User: The target is the transcriptional regulatory protein DegU: MSQRKIFIVEEDLRFADKLKAFLKERPQWEVTWFATGEEAIQSAHRDPHVVIIDYHLDQLKGQGLNGIDTMKEIRKIAPEAHCWFLSGQKHYGVALQTISEGAEGYIIKDENALVEIGKILDELVEL

The starting antibody Fv is: VH: QVQLVQSGAEVKKPGSSVKVSCKASGGIFRYYESSWVRQAPGQGLEWMGGIILQFGLTNYAQKFQGRVTITADESTSTAYMELSSLRSEDTAVYYCARSRGNNTRITFWGQGTLVTVSS VL: DIVMTQSPDSLAVSLGERATINCKSSQSLLSESTGQHLLAWYQQKPGQPPKLLIYWASRRASGVPDRFSGSGSGTDFTLTISSLQAEDVAVYYCQQSLNLIYTFGQGTKVEIK

In silico complex, binder last:
Amino acid sequence: MSQRKIFIVEEDLRFADKLKAFLKERPQWEVTWFATGEEAIQSAHRDPHVVIIDYHLDQLKGQGLNGIDTMKEIRKIAPEAHCWFLSGQKHYGVALQTISEGAEGYIIKDENALVEIGKILDELVEL
Amino acid sequence: QVQLVQSGAEVKKPGSSVKVSCKASGGIFRYYESSWVRQAPGQGLEWMGGIILQFGLTNYAQKFQGRVTITADESTSTAYMELSSLRSEDTAVYYCARSRGNNTRITFWGQGTLVTVSS
Amino acid sequence: DIVMTQSPDSLAVSLGERATINCKSSQSLLSESTGQHLLAWYQQKPGQPPKLLIYWASRRASGVPDRFSGSGSGTDFTLTISSLQAEDVAVYYCQQSLNLIYTFGQGTKVEIK
Repeated sequence: MSQRKIFIVEEDLRFADKLKAFLKERPQWEVTWFATGEEAIQSAHRDPHVVIIDYHLDQLKGQGLNGIDTMKEIRKIAPEAHCWFLSGQKHYGVALQTISEGAEGYIIKDENALVEIGKILDELVEL
Repeated sequence: QVQLVQSGAEVKKPGSSVKVSCKASGGIFRYYESSWVRQAPGQGLEWMGGIILQFGLTNYAQKFQGRVTITADESTSTAYMELSSLRSEDTAVYYCARSRGNNTRITFWGQGTLVTVSS
Repeated sequence: DIVMTQSPDSLAVSLGERATINCKSSQSLLSESTGQHLLAWYQQKPGQPPKLLIYWASRRASGVPDRFSGSGSGTDFTLTISSLQAEDVAVYYCQQSLNLIYTFGQGTKVEIK
């Protein structure tokens, strides 16, 4: 077993499907997809190496299920996980907030997003 | 593996400026935070400031406000620290350093650059 | 700025014996957003850059021997070398990373007695 675990937390099925298909070319990653922050948190004991979280997770639960709160809960369980955010918008204030809360980076979901994710994962798999 | 290679030693006169470079190989440059730490001979480590590379956002220690400028060039994977109005007490080894995430742990260090300020 | 104070300034310990270094911060280093104490320990040997030993107060960095351990919370932290080896002769620094302005302790020199 030489695979690293990656969690993808994304409610947008079309982007999630694109990312999952893109990562099939990187078999060193065992990809688990979650539509909600709560589901990802419940699985965090599996000790994912990387967690990619949509910043705009919109869950109506009282557990603080947005992207930042999802990361905070995952980090309590899996503190070594490399946490990265995705967003459809260029908002440097939002991006700085994610970094200040402990994220390693913030990726804009633009035409280059999949390529950037691939490069990031190529670095992280060696760590 | 991230590796940091700094520019060579410099000898400067009081009142002048020095600009030290730090070129990174490995890793994706813009997703790191870059810090500058100096150490005068026989003294402890002193954080001068840093830059959050993705945003170009700089933070400086109060002691160096107004004299230090930290910049970065993503196209060459190089960070720079410029210290102006040099004095003899600025004689030190200057380290560049990189951290993962928001600088919560500094994992990668350059080899250091000796800057000597003398008349 | 958060002030970091180490004690002692220097420490002489016999080979194989326990070395203990204390670090005190002027305010709590607990990050509410991450649940971690943002305190790191570094080792620096003569002529070399610093090397990360411990992060988040108690986590050993990759490749750091088991004899190094960190403990503490709030404002009070300890680095312990359980059985001092000759290669552990160095200066040790604590460092806080709360709030994007970082500070180091003044350092503790560890020597063989």

Numbering is sequential along each chain, with H: marking heavy, L: light, and target residues unprefixed.

Model: Every structure and binding effect here is a computed prediction, not a measurement.

User: How do H:Y32E, H:G101S and L:Y55N affect recognition of the target?

Model: Predicted recognition suffers, so the starting design remains the baseline. H:Tyr32 and L:Tyr55 hydrogen-bond to Glu123 and Glu80 respectively, while H:Gly101 grazes Ala103 and Glu104. The variant cannot be placed reliably, so repulsion between H:Glu32 and Glu123 is only a possibility.

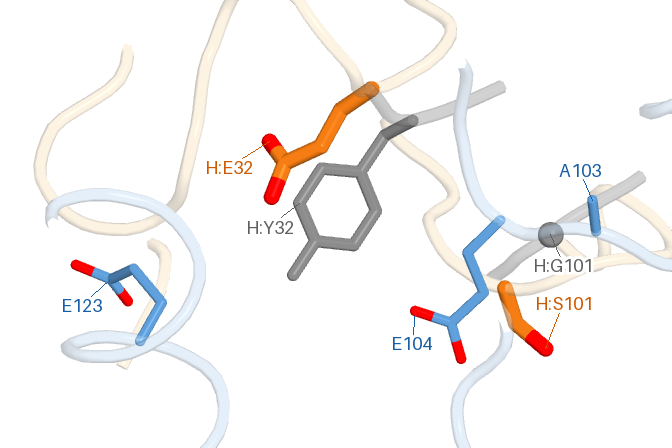
H:G101S and H:Y32E, old side chains gray and new orange, with target Ala103, Glu104 and Glu123 in blue. Throughout, dashed lines are the polar contacts of just the one model drawn; the text follows the consensus of the predictions, so the two can differ.

User: With H:E33A, H:R105V and L:Y102R, does the binder become less sticky?

Model: No, it is modelled as about equally sticky, and the baseline stays. H:Arg105's salt bridge to Glu80 and H:Ile28's backbone bond to Glu123 disappear, suggesting neither is essential. None of the new residues makes lasting contact.

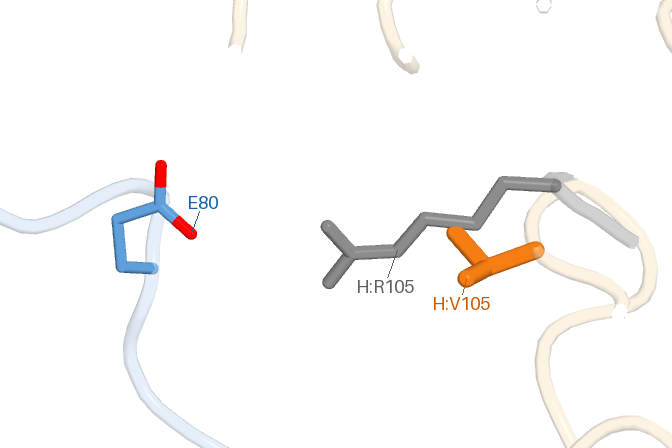
H:R105V with target Glu80.

User: Is the H:L57V, H:N102H and L:E32S version a better binder than the baseline?

Model: Yes, it is predicted to be better and becomes the baseline. H:Val57 rests against Leu96 as leucine does. In CDR-H3, H:His102 trades asparagine's bonds to the Ile99 and Ser100 backbone for glancing contacts, and L:Ser32 engages nothing steadily. These contacts don't explain the gain.

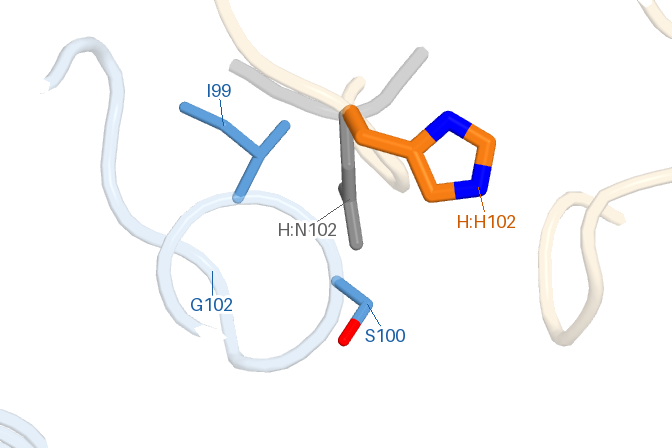
H:N102H with target Ile99, Ser100 and Gly102.

User: What do H:E33L and H:R105A do to recognition?

Model: Predicted recognition improves greatly, and both carry forward. H:Leu33 brushes Ile99, and H:Ala105 gives up a faint Glu80 contact. The benefit may be indirect: H:His102 gains hydrogen bonds with Arg75 and the Glu80 backbone, and H:Arg100 now lies against Leu127.

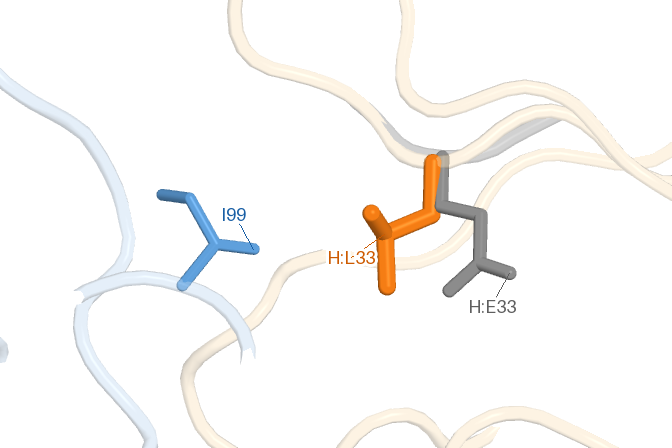
H:E33L with target Ile99.

User: Do H:Y32L, H:F55Y and H:R100T make it less sticky?

Model: Yes, far less sticky by prediction, so they are dropped. H:Thr100 loses arginine's salt bridges to Glu104 and Glu123, and H:Leu32 lacks the hydroxyl that bonds Glu123. H:Tyr55 exchanges Ile99 for Tyr106. Losing partners for the acidic residues plausibly matters, though no substitution is isolated.

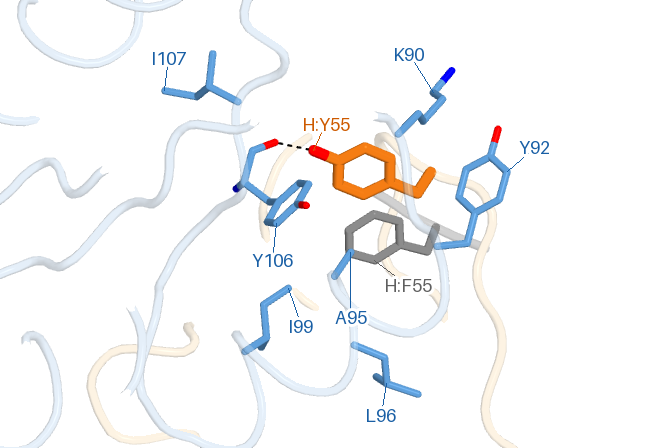
H:F55Y with target Tyr92, Ala95, Ile99 and Tyr106.

User: Does the H:R30V and H:Y31I version beat the baseline?

Model: No, it is computed to be a poorer binder and is set aside. CDR-H1 loses both its salt bridge and its hydrogen bond to Glu116, which aliphatic side chains cannot supply. H:Ile31 still meets Trp84 but no longer Ile120.

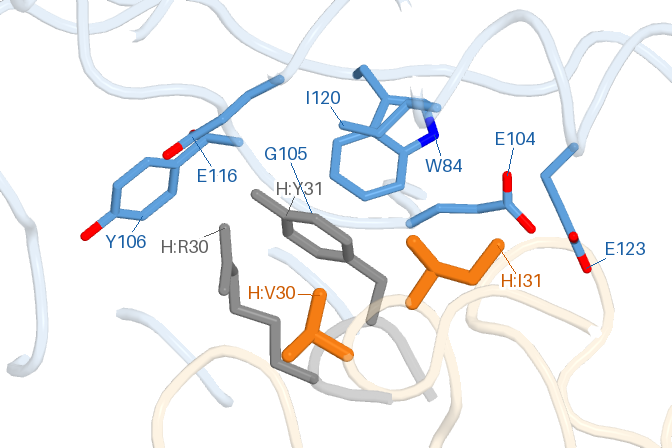
H:Y31I and H:R30V with target Trp84, Glu116, Ile120 and Glu123.

User: How does recognition respond to H:I28S, H:R30K and H:T104R?

Model: It is predicted to improve, making this the baseline. H:Ser28 swaps packing against Lys119 and Ile120 for an extra hydrogen bond to Glu123. H:Lys30 preserves the Glu116 salt bridge, and H:Arg104, longer than threonine, reaches the Ser100 backbone. Either new bond could contribute.

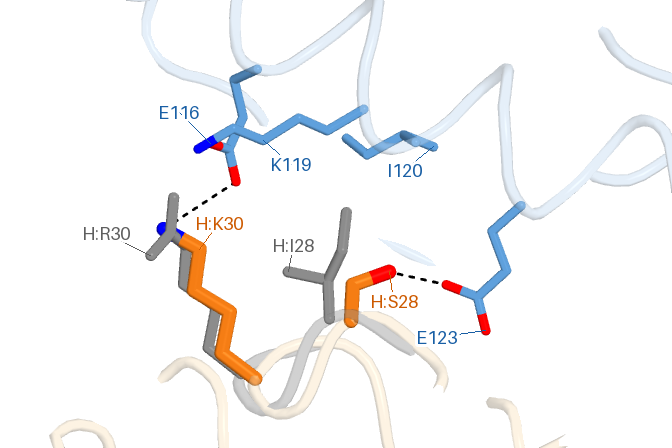
H:I28S and H:R30K with target Glu116, Lys119, Ile120 and Glu123.

User: Is it less sticky with H:F55L, H:R100Y and H:R104E?

Model: Yes, modelled stickiness falls sharply, and the baseline holds. H:Leu55 loses Tyr92, H:Tyr100 keeps arginine's packing without its salt bridges, and H:Glu104 drops the Ser100 bond. The binder also shifts position. Removing two positive charges and adding a negative one probably suits this acidic surface poorly.

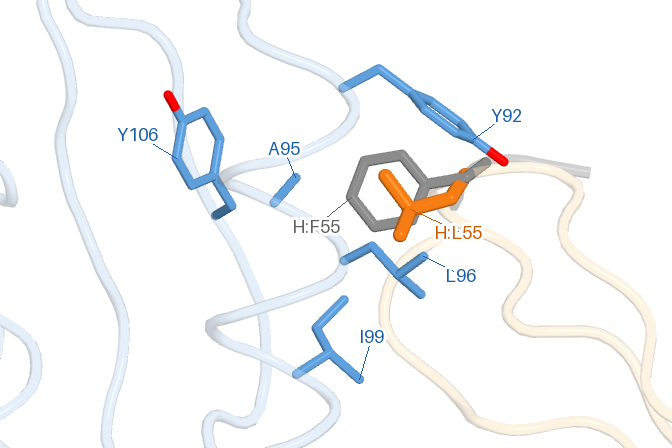
H:F55L with target Tyr92, Ala95, Leu96 and Ile99.

User: Do H:R100N, L:S33R and L:Y55K give a better binder?

Model: No, a far poorer one is predicted, so none is kept. L:Arg33 and L:Lys55 turn hydrogen bonds into salt bridges with Glu101 and Glu80 respectively. However, H:Asn100 replaces two salt bridges with a hydrogen bond to Glu104, and H:Lys30 loses Glu116. The light-chain charges apparently cannot compensate.

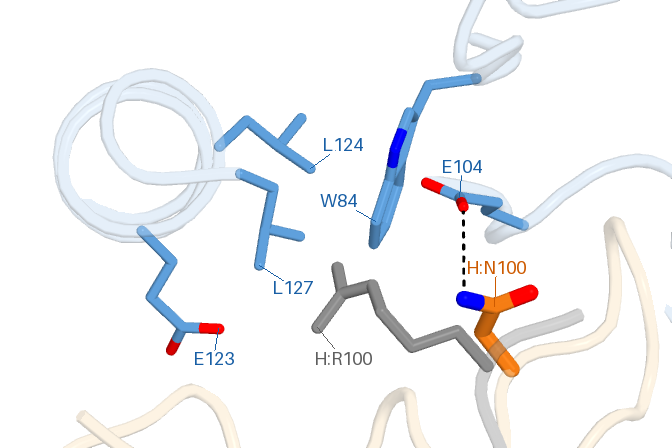
H:R100N with target Glu104, Glu123 and Leu127.

User: What is the effect of H:K30R, H:I52L and L:N99S on recognition?

Model: Computed recognition suffers, leaving the baseline unchanged. Either basic residue at H:30 pairs with Glu116, either isomer at H:52 skims Leu96, and L:99 has no stable contact before or after. The contacts offer no explanation.

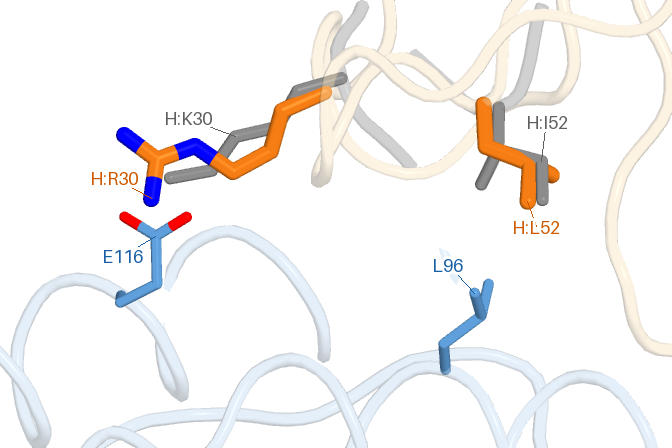
H:K30R and H:I52L with target Leu96 and Glu116.

User: Does stickiness fall with H:Y32N and H:Q54F?

Model: Yes, it is expected to be less sticky, so both are discarded. H:Asn32 loses the Glu123 bond, perhaps being too short. In CDR-H2, H:Phe54 gains contacts with Lys90 and leans on Tyr106, but forfeits glutamine's bond to the Tyr106 backbone, while neighbouring H:Phe55 loses Tyr92.

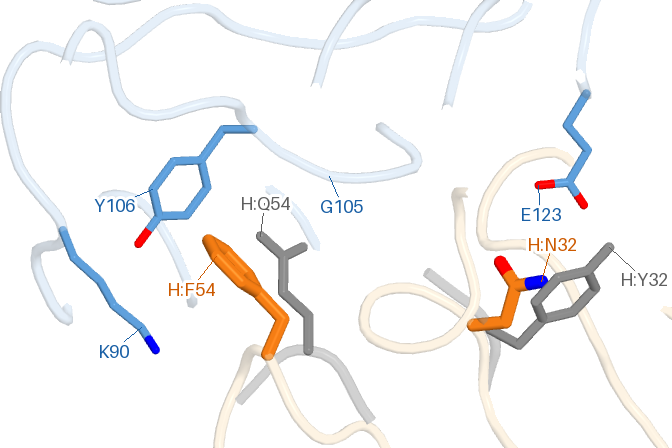
H:Q54F and H:Y32N with target Lys90, Tyr106 and Glu123.

User: Is the H:L33A and H:H102N version better than the baseline?

Model: No, it is predicted to bind far more poorly and is not kept. H:His102 bonds with Arg75 and the Glu80 backbone and nestles against His82, whereas asparagine only bonds to the Ala81 backbone. Neither residue at H:33 makes steady contact, so losing histidine seems the likelier cause, though an indirect role for leucine remains possible.

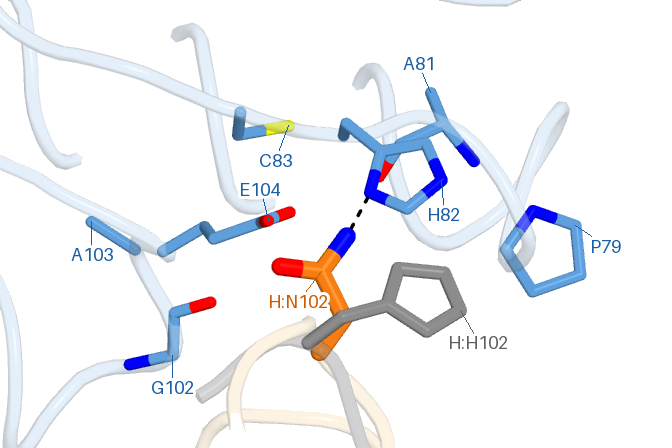
H:H102N with target Pro79, Ala81 and His82.

User: How well is the target recognised with H:R100V and L:S33N?

Model: Predicted recognition suffers badly, and the baseline stands. Short, uncharged H:Val100 only grazes Glu104 and Leu127, losing both salt bridges, and H:His102 loses its Glu80 bond and His82 contact. L:Asn33 bonds to the Ser100 backbone instead of Glu101. This round again suggests that H:Arg100 matters.

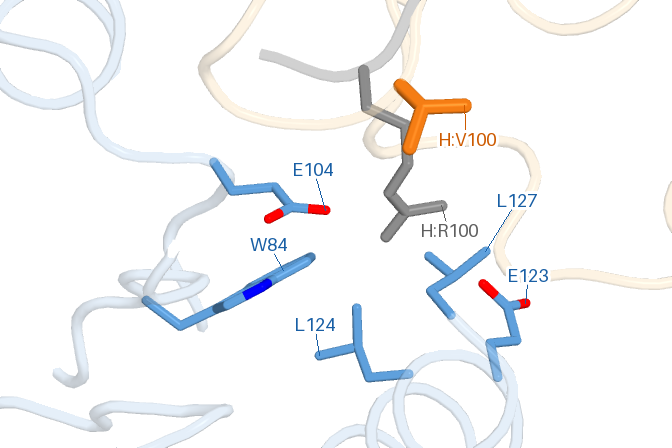
H:R100V with target Glu104, Glu123 and Leu127.

User: With H:Y31I, H:R104L and L:Y55H, is the binder less sticky?

Model: Yes, far less sticky in the predictions, so the baseline is retained. Each substitution removes a hydrogen bond: to Glu116, the Ser100 backbone and Glu80, respectively. H:Lys30's salt bridge and bonds from H:Ser28 and H:His102 also vanish, suggesting a wider loosening of the polar network.

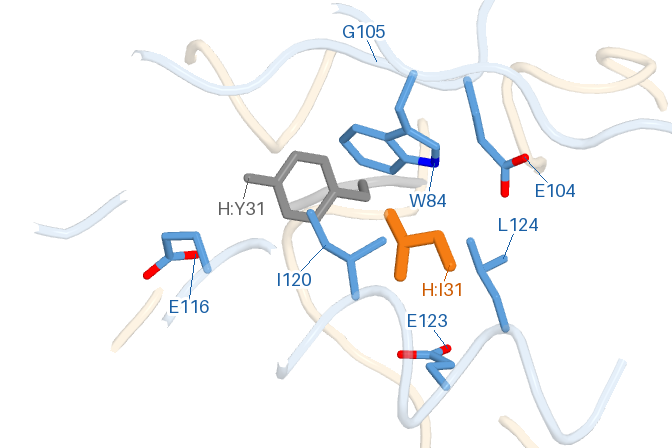
H:Y31I with target Trp84, Glu116, Ile120 and Glu123.

User: Which design is best overall?

Model: The one carrying H:I28S, H:R30K, H:E33L, H:L57V, H:N102H, H:T104R, H:R105A and L:E32S. It is predicted to bind far better than the start, with a confidently modelled interface.

Its sequence is: VH: QVQLVQSGAEVKKPGSSVKVSCKASGGSFKYYLSSWVRQAPGQGLEWMGGIILQFGVTNYAQKFQGRVTITADESTSTAYMELSSLRSEDTAVYYCARSRGHNRAITFWGQGTLVTVSS VL: DIVMTQSPDSLAVSLGERATINCKSSQSLLSSSTGQHLLAWYQQKPGQPPKLLIYWASRRASGVPDRFSGSGSGTDFTLTISSLQAEDVAVYYCQQSLNLIYTFGQGTKVEIK

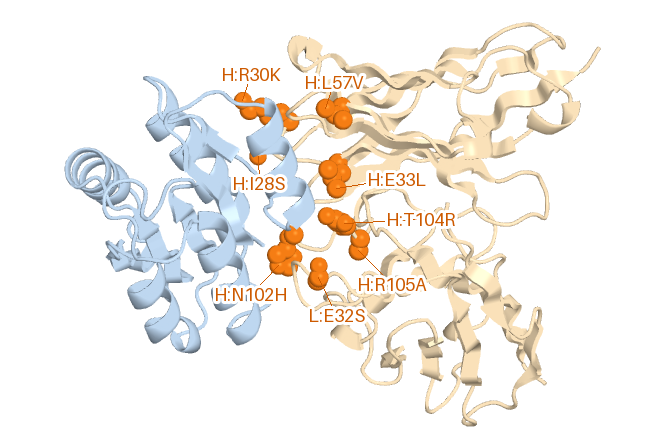
The final complex, target pale blue and binder pale orange, with side chains that differ from the start as orange spheres.

User: What does this target want from a binder?

Model: Every round combines substitutions, so individual preferences are inferred. The predictions favor well-placed positive charges and hydrogen-bond donors facing the target's glutamates: H:Arg100 between Glu104 and Glu123, H:Lys30 and H:Tyr31 at Glu116, H:Ser28 and H:Tyr32 at Glu123, L:Ser33 at Glu101, and L:Tyr55 and L:Arg59 at Glu80.

They also favor H:Gln54, H:His102 and H:Arg104 bonding to the target's backbone. Hydrophobic contact comes from H:Phe55 and H:Val57 on the helix spanning Tyr92 to Ile99, H:Tyr31's ring against Trp84 and Ile120, and L:Trp56 against Pro79.

They disfavor replacing the hydrogen-bonding tyrosines or H:His102, and above all neutralising H:Arg100, which accompanies a large predicted loss in every variant that does so.